Reading a minibinder interface on an Aquimarina lipocalin-like protein

The surface this binder covers, on a lipocalin-like domain-containing protein from Aquimarina, is a patchwork of strands and loops. The strands supply several charged and polar side chains, while the loops present phenylalanine, leucine and isoleucine among their polar groups.

Target sequence: MKKGLTYTLMLTILWIVASCTTTNPKENIQHINGYWEIKKVQLKDGSEKEYNFNQSIDFFEVNDSVGIRKKVQPKLDGGFIITKDSETFSLAIKNDSLRIHYKTSLATWTETIISVKENQMVIQNETGNVYFYNRYQKIKL

Starting minibinder, 85 residues: SEAKLIKELQKAFKEAAKLYKKAGFKGQRAVMLIMANLKRALAVLGGEAEGFEFDNEEEFDPEAYDEDKEEVLKRAKKAIKKLKQ

A model of the two together, with the target as the first chain:
């Protein structure tokens, strides 16, 4: 066989392996738990807005694919003030990605968890905007 | 009196905003956390914070929280103390 064909085959195999290294969405569900601060929003027109500080952050608690999201505000000591803004949600896996189905007394809507890791989470909303979260880190005074 | 406390909080907020703008200052997130807590206390007292605008401006509604007025004000006084460090 020609050496060029061998390189092409090896490059193709690397592509397949890279595609197969995506994490199992079910195993990533536990990373959702905790406190998350928005770092960046990418609008569907391609423009971006970055944030260096959020007055409110999101708290997620999930158990057996059902959970609650609450808006909270950081205190000075690393604790949080809990607001009454909350949504219940359920998770579903579709095409190897997590869907979040939110519900309040007034509305339901769906967002997609594009990725979630120990310290990073990316969520796309229904209008196509993409929210990049960092896990909240206590601010030292 | 509450009016005196409002003026004290407004002064501290403006001082924090000046510190945030200071060239070479590296404590922006810490100062913004202090300012956020001062703004919460001002909202509880019916006062206004001036001299700084957060990137994602958010009106604090005191009635949306399960925290009493005394705890909010206690934390604001601690925030003023931290600002002077």
């Amino acid at each position: 066989m020609k050496k060029g064909l061998t390189y092409t085959l090896m490059l193709t195999i690397l592509w397949i392996v890279a595609s197969c290294t995506t994490t199992n969405p079910k195993e990533n569900i536990q990373h959702i738990n905790g406190y998350w601060e928005i770092k960046k929003v990418q609008l569907k027109d391609g423009s971006e807005k970055e944030y260096n500080f959020n007055q409110s952050i999101d708290f997620f608690e999930v158990n057996d694919s059902v959970g609650i999201r609450k808006k909270v505000q950081p205190k000075l000591d690393g604790g949080f003030i809990i607001t009454k803004d909350s949504e219940t949600f359920s998770l579903a896996i579709k095409n190897d990605s997590l869907r979040i189905h939110y519900k309040t007394s007034l509305a339901t809507w769906t967002e997609t968890i594009i990725s979630v890791k120990e310290n990073q989470m990316v969520i796309q909303n229904e209008t196509g905007n993409v929210y990049f979260y960092n896990r909240y880190q206590k601010i030292k005074l | 009196s509450e009016a005196k406390l409002i003026k004290e909080l407004q002064k501290a907020f403006k001082e924090a905003a000046k510190l945030y703008k200071k060239a070479g200052f590296k404590g922006q997130r810490a100062v913004m956390l202090i300012m956020a807590n001062l703004k919460r206390a001002l909202a509880v007292l019916g006062g206004e914070a001036e001299g700084f605008e957060f990137d994602n401006e958010e009106e604090f509604d005191p009635e949306a929280y399960d925290e009493d007025k005394e705890e909010v004000l206690k934390r604001a006084k601690k925030a003023i103390k931290k600002l002077k460090q």

The binder's second helix lies across target F53, P74, L76 and I139. A long loop follows, and the third helix passes target K75 and L76. All structures and binding outcomes here are computed predictions, not measurements. Each trial alters the best design so far and is compared with it.

Trial 1. When introduced into this binder, R75M is predicted to improve binding greatly. On the third helix, the arginine sits close to target K75, another positive charge. Methionine keeps the packing against target K75 and L76 and adds D77, so relief of charge repulsion is the likely benefit. The mutation is carried forward.

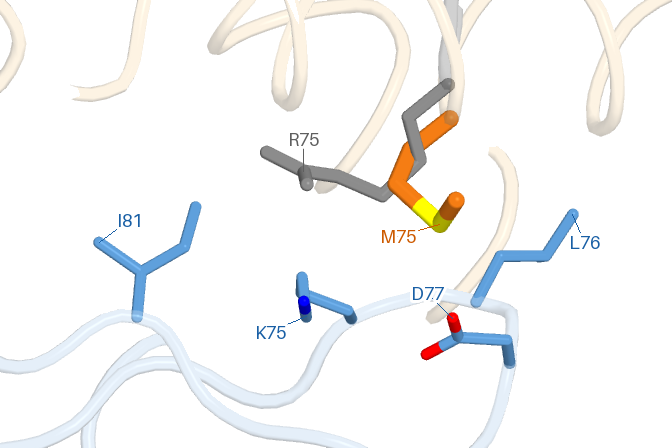
R75M with target K75, L76, D77 and I81, showing the old side chain in gray, the new one in orange and target residues in blue. These views use one predicted model apiece and draw its polar contacts as dashes; the text goes by what most predictions agree on, which may be fewer bonds.

Trial 2. The predicted effect of M32V on binding is negative. Either side chain reaches target F53 from the second helix, but with valine, binder L33 and A36 lose that ring while other residues pick it up. A short, branched side chain may unsettle the packing here. M32 stays.

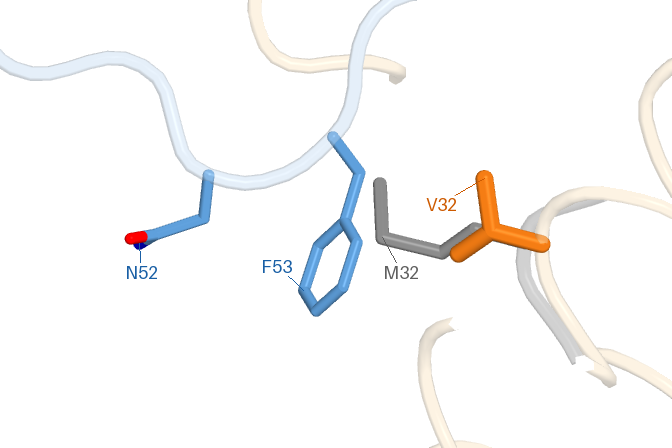
M32V beside target N52 and F53.

Trial 3. The N37W variant is predicted to bind about as tightly as the best design so far. On the second helix, asparagine hydrogen-bonds to the backbone of target L76. Tryptophan bonds to the P74 backbone instead and spreads onto target Q73 and I81. The wider footprint brings no clear gain and is not kept.

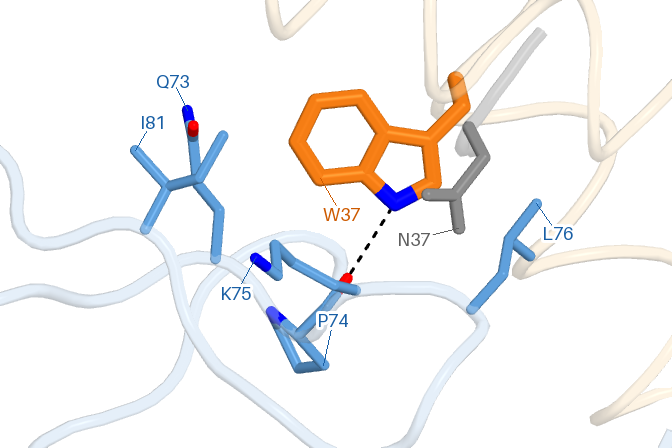
N37W with target Q73, P74, K75, L76 and I81.

Trial 4. With M32I and K39H together, binding is expected to decrease. Histidine turns a glancing contact with target Q55 into a hydrogen bond. Isoleucine still meets target F53, but binder L33 and A36 lose it, as with valine. That echo suggests branching at position 32 is the trouble, though these second-helix mutations are not separated. Both are dropped.

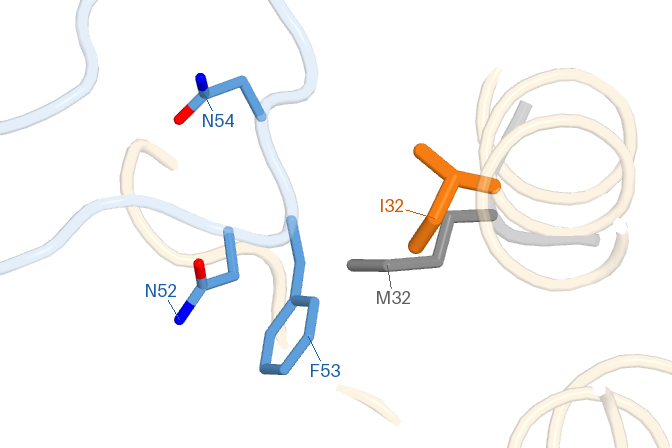
M32I near target N52, F53 and N54.

Trial 5. Introducing F54M into the binder's long loop impairs predicted binding. Methionine lies against target F53 and Q55 just as phenylalanine does, so its partners alone do not explain the loss. A flat aromatic ring may simply fit them better. F54 remains.

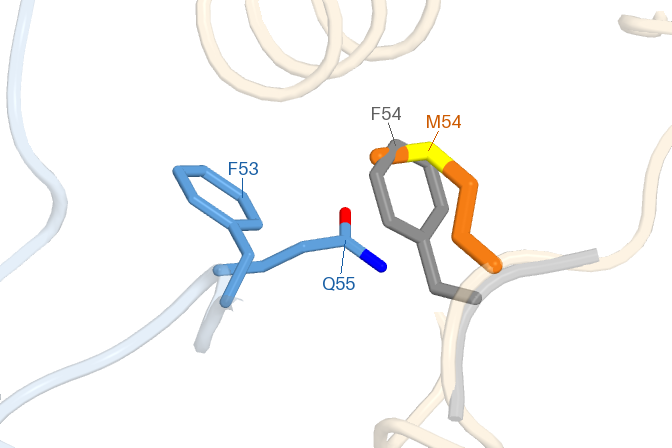
F54M against target F53 and Q55.

Trial 6. The effect of N37S on modelled binding is negative. Serine still touches target L76 but gives up the backbone hydrogen bond and the contact with target K75. Asparagine and tryptophan both reach this stretch of backbone, and serine is probably too short. N37 is retained.

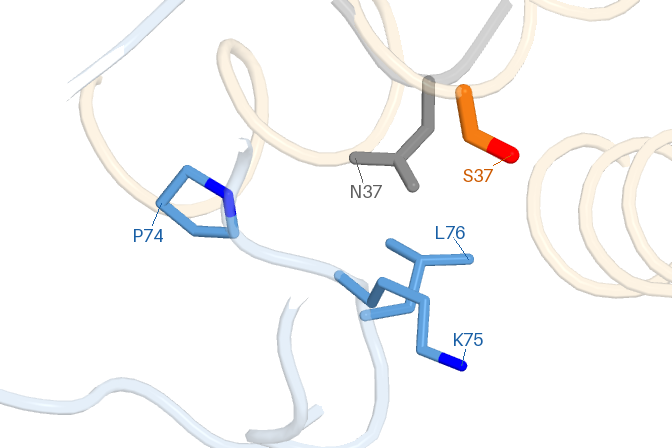
N37S with target P74, K75 and L76.

Trial 7. The variant carrying L33Y and E63I is predicted to bind far less tightly. On the second helix, tyrosine keeps leucine's target partners, F53, P74, L76 and I139, but binder N37 loses its hydrogen bond. Loop position 63 trades a faint contact with target K84 for packing against T83. Crowding by tyrosine is plausible, though neither mutation is tested alone. Neither is kept.

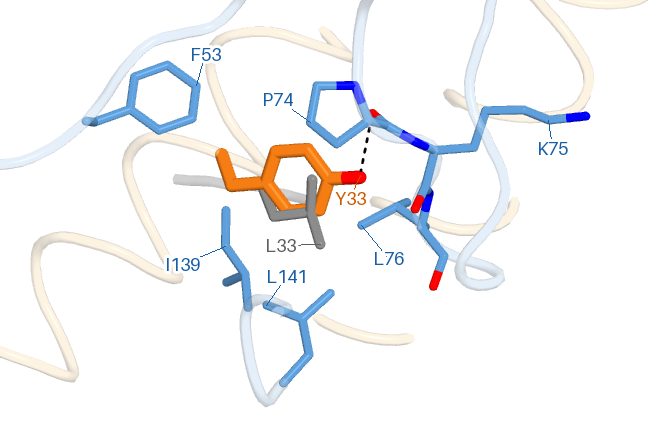
L33Y among target F53, P74, L76 and I139.

Trial 8. With A23K and G47A, binding is expected to stay level. Both positions lie in binder loops and make no lasting contact with the target before or after, which probably explains the indifference. The design stays as it is.

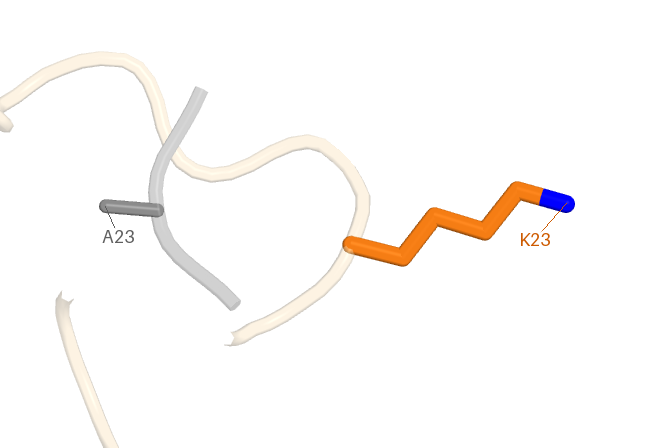
A23K, with the old binder overlaid on the new pose and no target residue near enough to draw.

Trial 9. Placed in the third helix, E71Q has essentially no effect on predicted binding. Glutamate forms a salt bridge with target K75 but also sits near the negative D77, whereas glutamine makes no persistent contact. Losing an attraction and a repulsion together may cancel out. E71 stays.

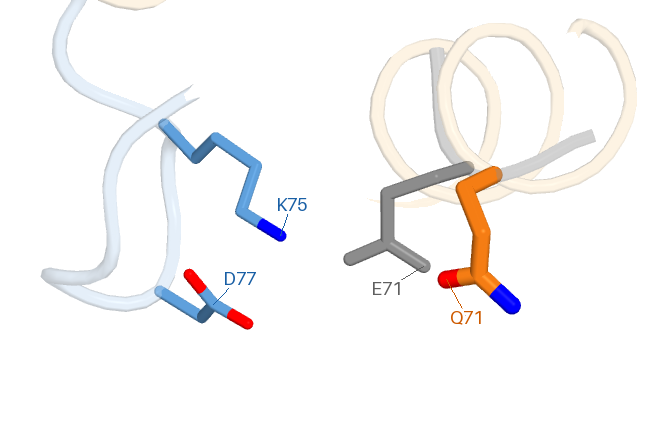
E71Q near target K75 and D77.

Trial 10. The computed effect of D55E is neutral. Both acidic side chains rest against target Y51 from the binder's long loop, and the extra length appears to offer nothing. The mutation is set aside.

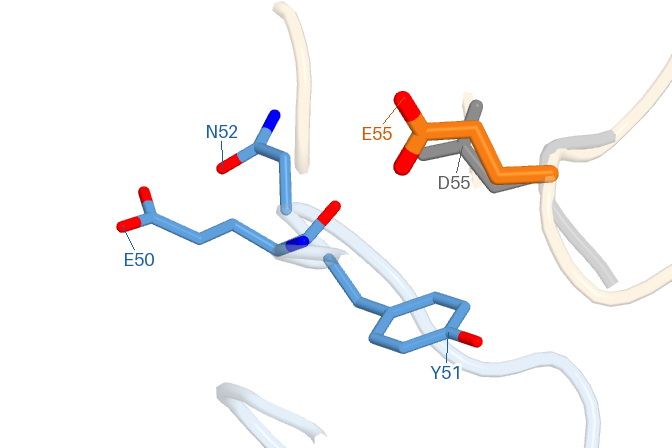
D55E beside target E50, Y51 and N52.

Trial 11. The variant with F54N and E58H is predicted to bind less tightly. Asparagine abandons the packing against target F53 and Q55, and histidine only grazes target S56, where glutamate makes a hydrogen bond. Either loss could matter, and neither loop mutation is carried forward.

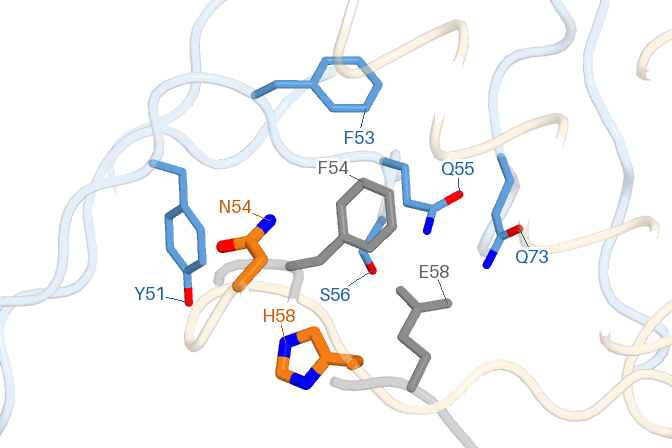
F54N and E58H with target Y51, F53, Q55, S56 and Q73.

Trial 12. Once R29W and N37W are combined, binding is expected to fall sharply. Binder R29, on the second helix, forms a salt bridge with target E37 and a hydrogen bond to the N52 backbone. Tryptophan exchanges these for packing against target F53 and Y136, binder W37 again bonds to the target P74 backbone, and the pose shifts. Since N37W alone is neutral, R29W or the combination is the likely cause. Both are discarded.

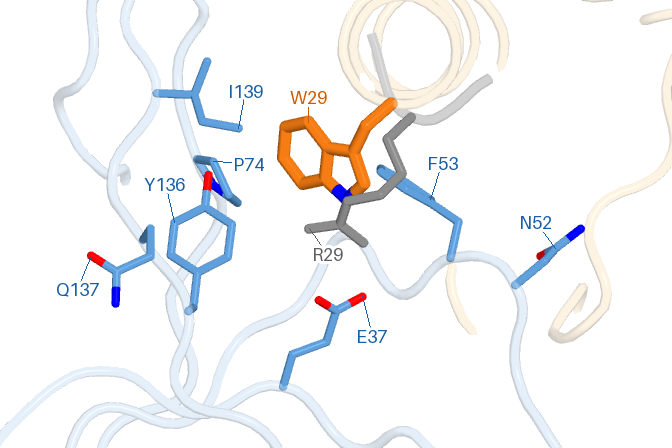
R29W with target E37, N52, F53, Y136 and I139.

Trial 13. In this binder, L33V severely impairs predicted binding. Valine holds on to target L76 and I139 but no longer reaches F53 or P74. Being hydrophobic is apparently not enough, and the side chain seems to need leucine's length and shape to span the patch. L33 remains.

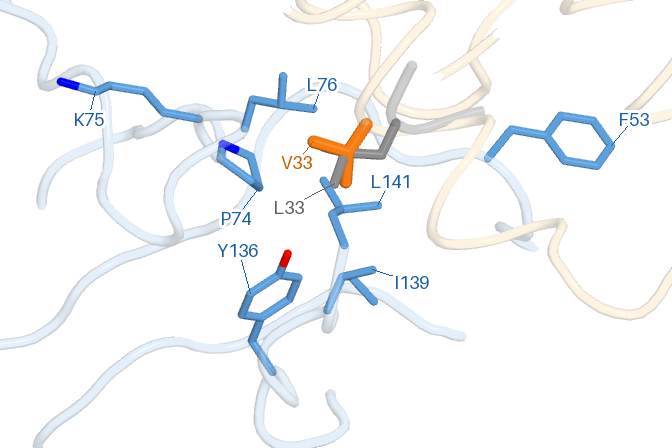
L33V among target F53, P74, L76 and I139.

Trial 14. The effect of R29P on predicted binding is negative. Proline retains contact with target I139 but loses the E37 salt bridge and the N52 backbone bond, and it may also strain the helix. Arginine stays.

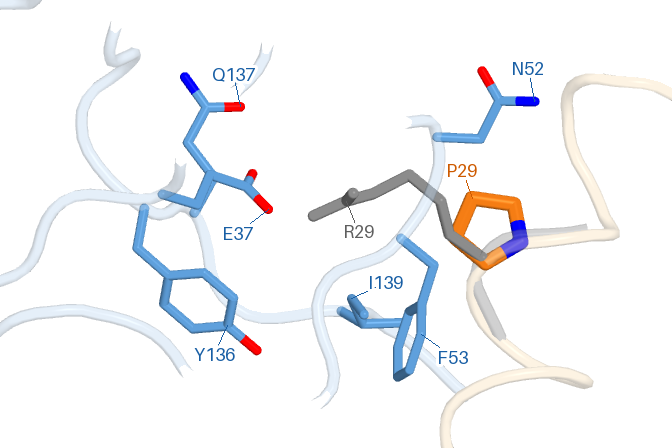
R29P near target E37, N52 and I139.

Trial 15. The variant with F25K and D68M is predicted to bind more tightly than the best design so far. Position 25 on the second helix, previously without a stable contact, now hydrogen-bonds through its backbone to target N52, while loop position 68 lets go of target I81. The pose shifts, bringing binder L33 onto target L141 and moving the N37 hydrogen bond to the target P74 backbone. This reseating may explain the gain, which cannot be assigned to either mutation alone. Both are carried forward.

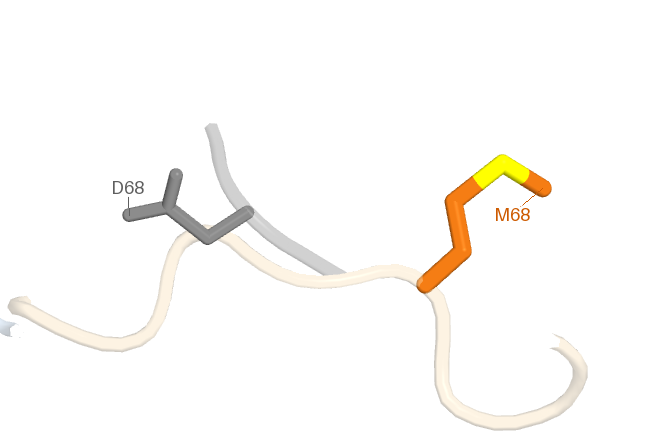
D68M, with the old binder superimposed on the new pose and no target residue close enough to show.

Trial 16. With Q28T, binding is expected to hold level. Glutamine and threonine alike only brush target N52 from the second helix, so little seems to be at stake in this swap. Q28 is kept.

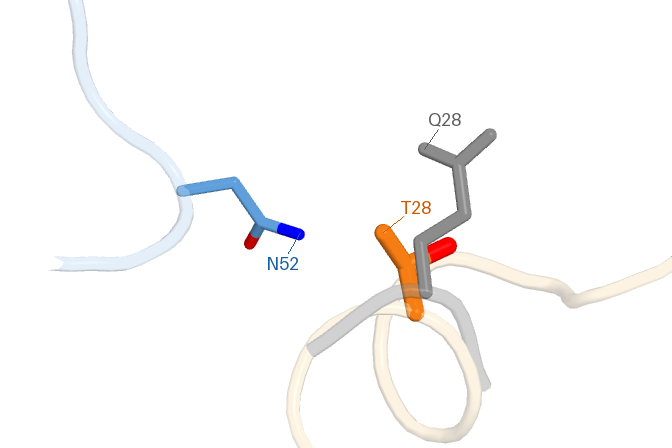
Q28T beside target N52.

Trial 17. Introduced together, Q28M and L33P greatly impair predicted binding. Beforehand, binder Q28 skims target N52 and L33 nestles in the hydrophobic patch. The variant cannot be placed reliably on the target, so its contacts are unknown. Proline may disrupt the second helix as well as remove leucine's packing, but its share is not isolated. Both mutations are dropped.

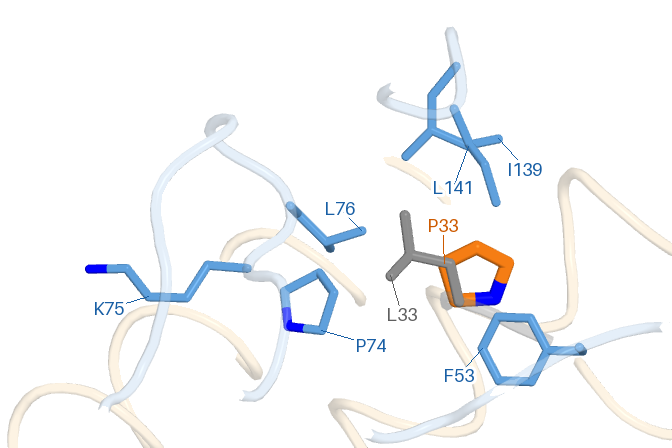
L33P with target F53, P74, L76, I139 and L141.

Trial 18. The modelled effect of R29K on binding is negative. Lysine preserves the charge yet loses the salt bridge to target E37 and the bond to the N52 backbone, making only faint contacts. As tryptophan and proline also lose these links, arginine's reach and forked hydrogen-bonding tip probably matter. R29 is retained.

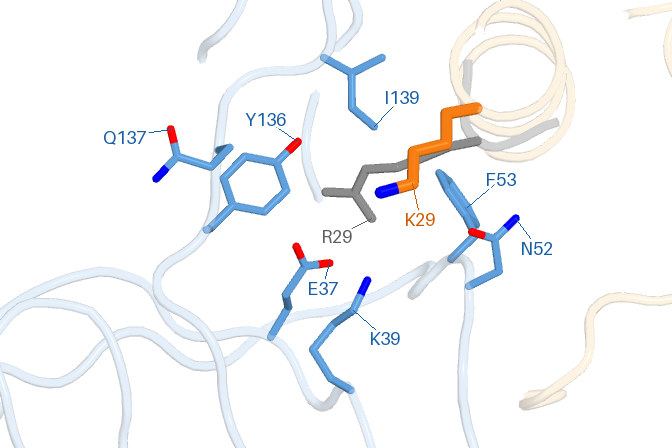
R29K near target E37, N52, F53 and I139.

The best design overall comes from trial 15 and carries F25K, D68M and R75M. It is predicted to bind far better than the start, with a confidently modelled interface.

Final sequence: SEAKLIKELQKAFKEAAKLYKKAGKKGQRAVMLIMANLKRALAVLGGEAEGFEFDNEEEFDPEAYDEMKEEVLKMAKKAIKKLKQ

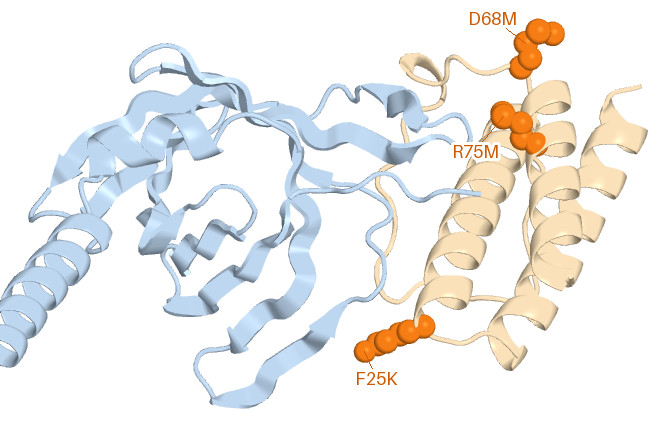
The whole final complex, with the target in pale blue, the binder in pale orange and side chains that differ from the start as orange spheres.

What does this target want from a binder? The predictions favor a helix with leucine at position 33, fitted among target F53, P74, L76, I139 and L141. Beside it, they favor methionine at binder position 32 and phenylalanine at 54, both against target F53. Polar anchors flank this core: arginine at 29 for target E37 and N52, and a side chain at 37 long enough to hydrogen-bond to the target backbone at P74 or L76. Binder R40 also bonds to the target backbone, though no trial varies it.

At binder position 75, the predictions favor uncharged methionine against target L76, and they prefer K25 and M68 as a pair. They argue against a positive charge at 75, valine or isoleucine at 32, a shorter side chain at 33 or 37, and replacing R29 even with lysine. Tyrosine and proline at 33 also look best avoided, although that evidence comes from paired mutations.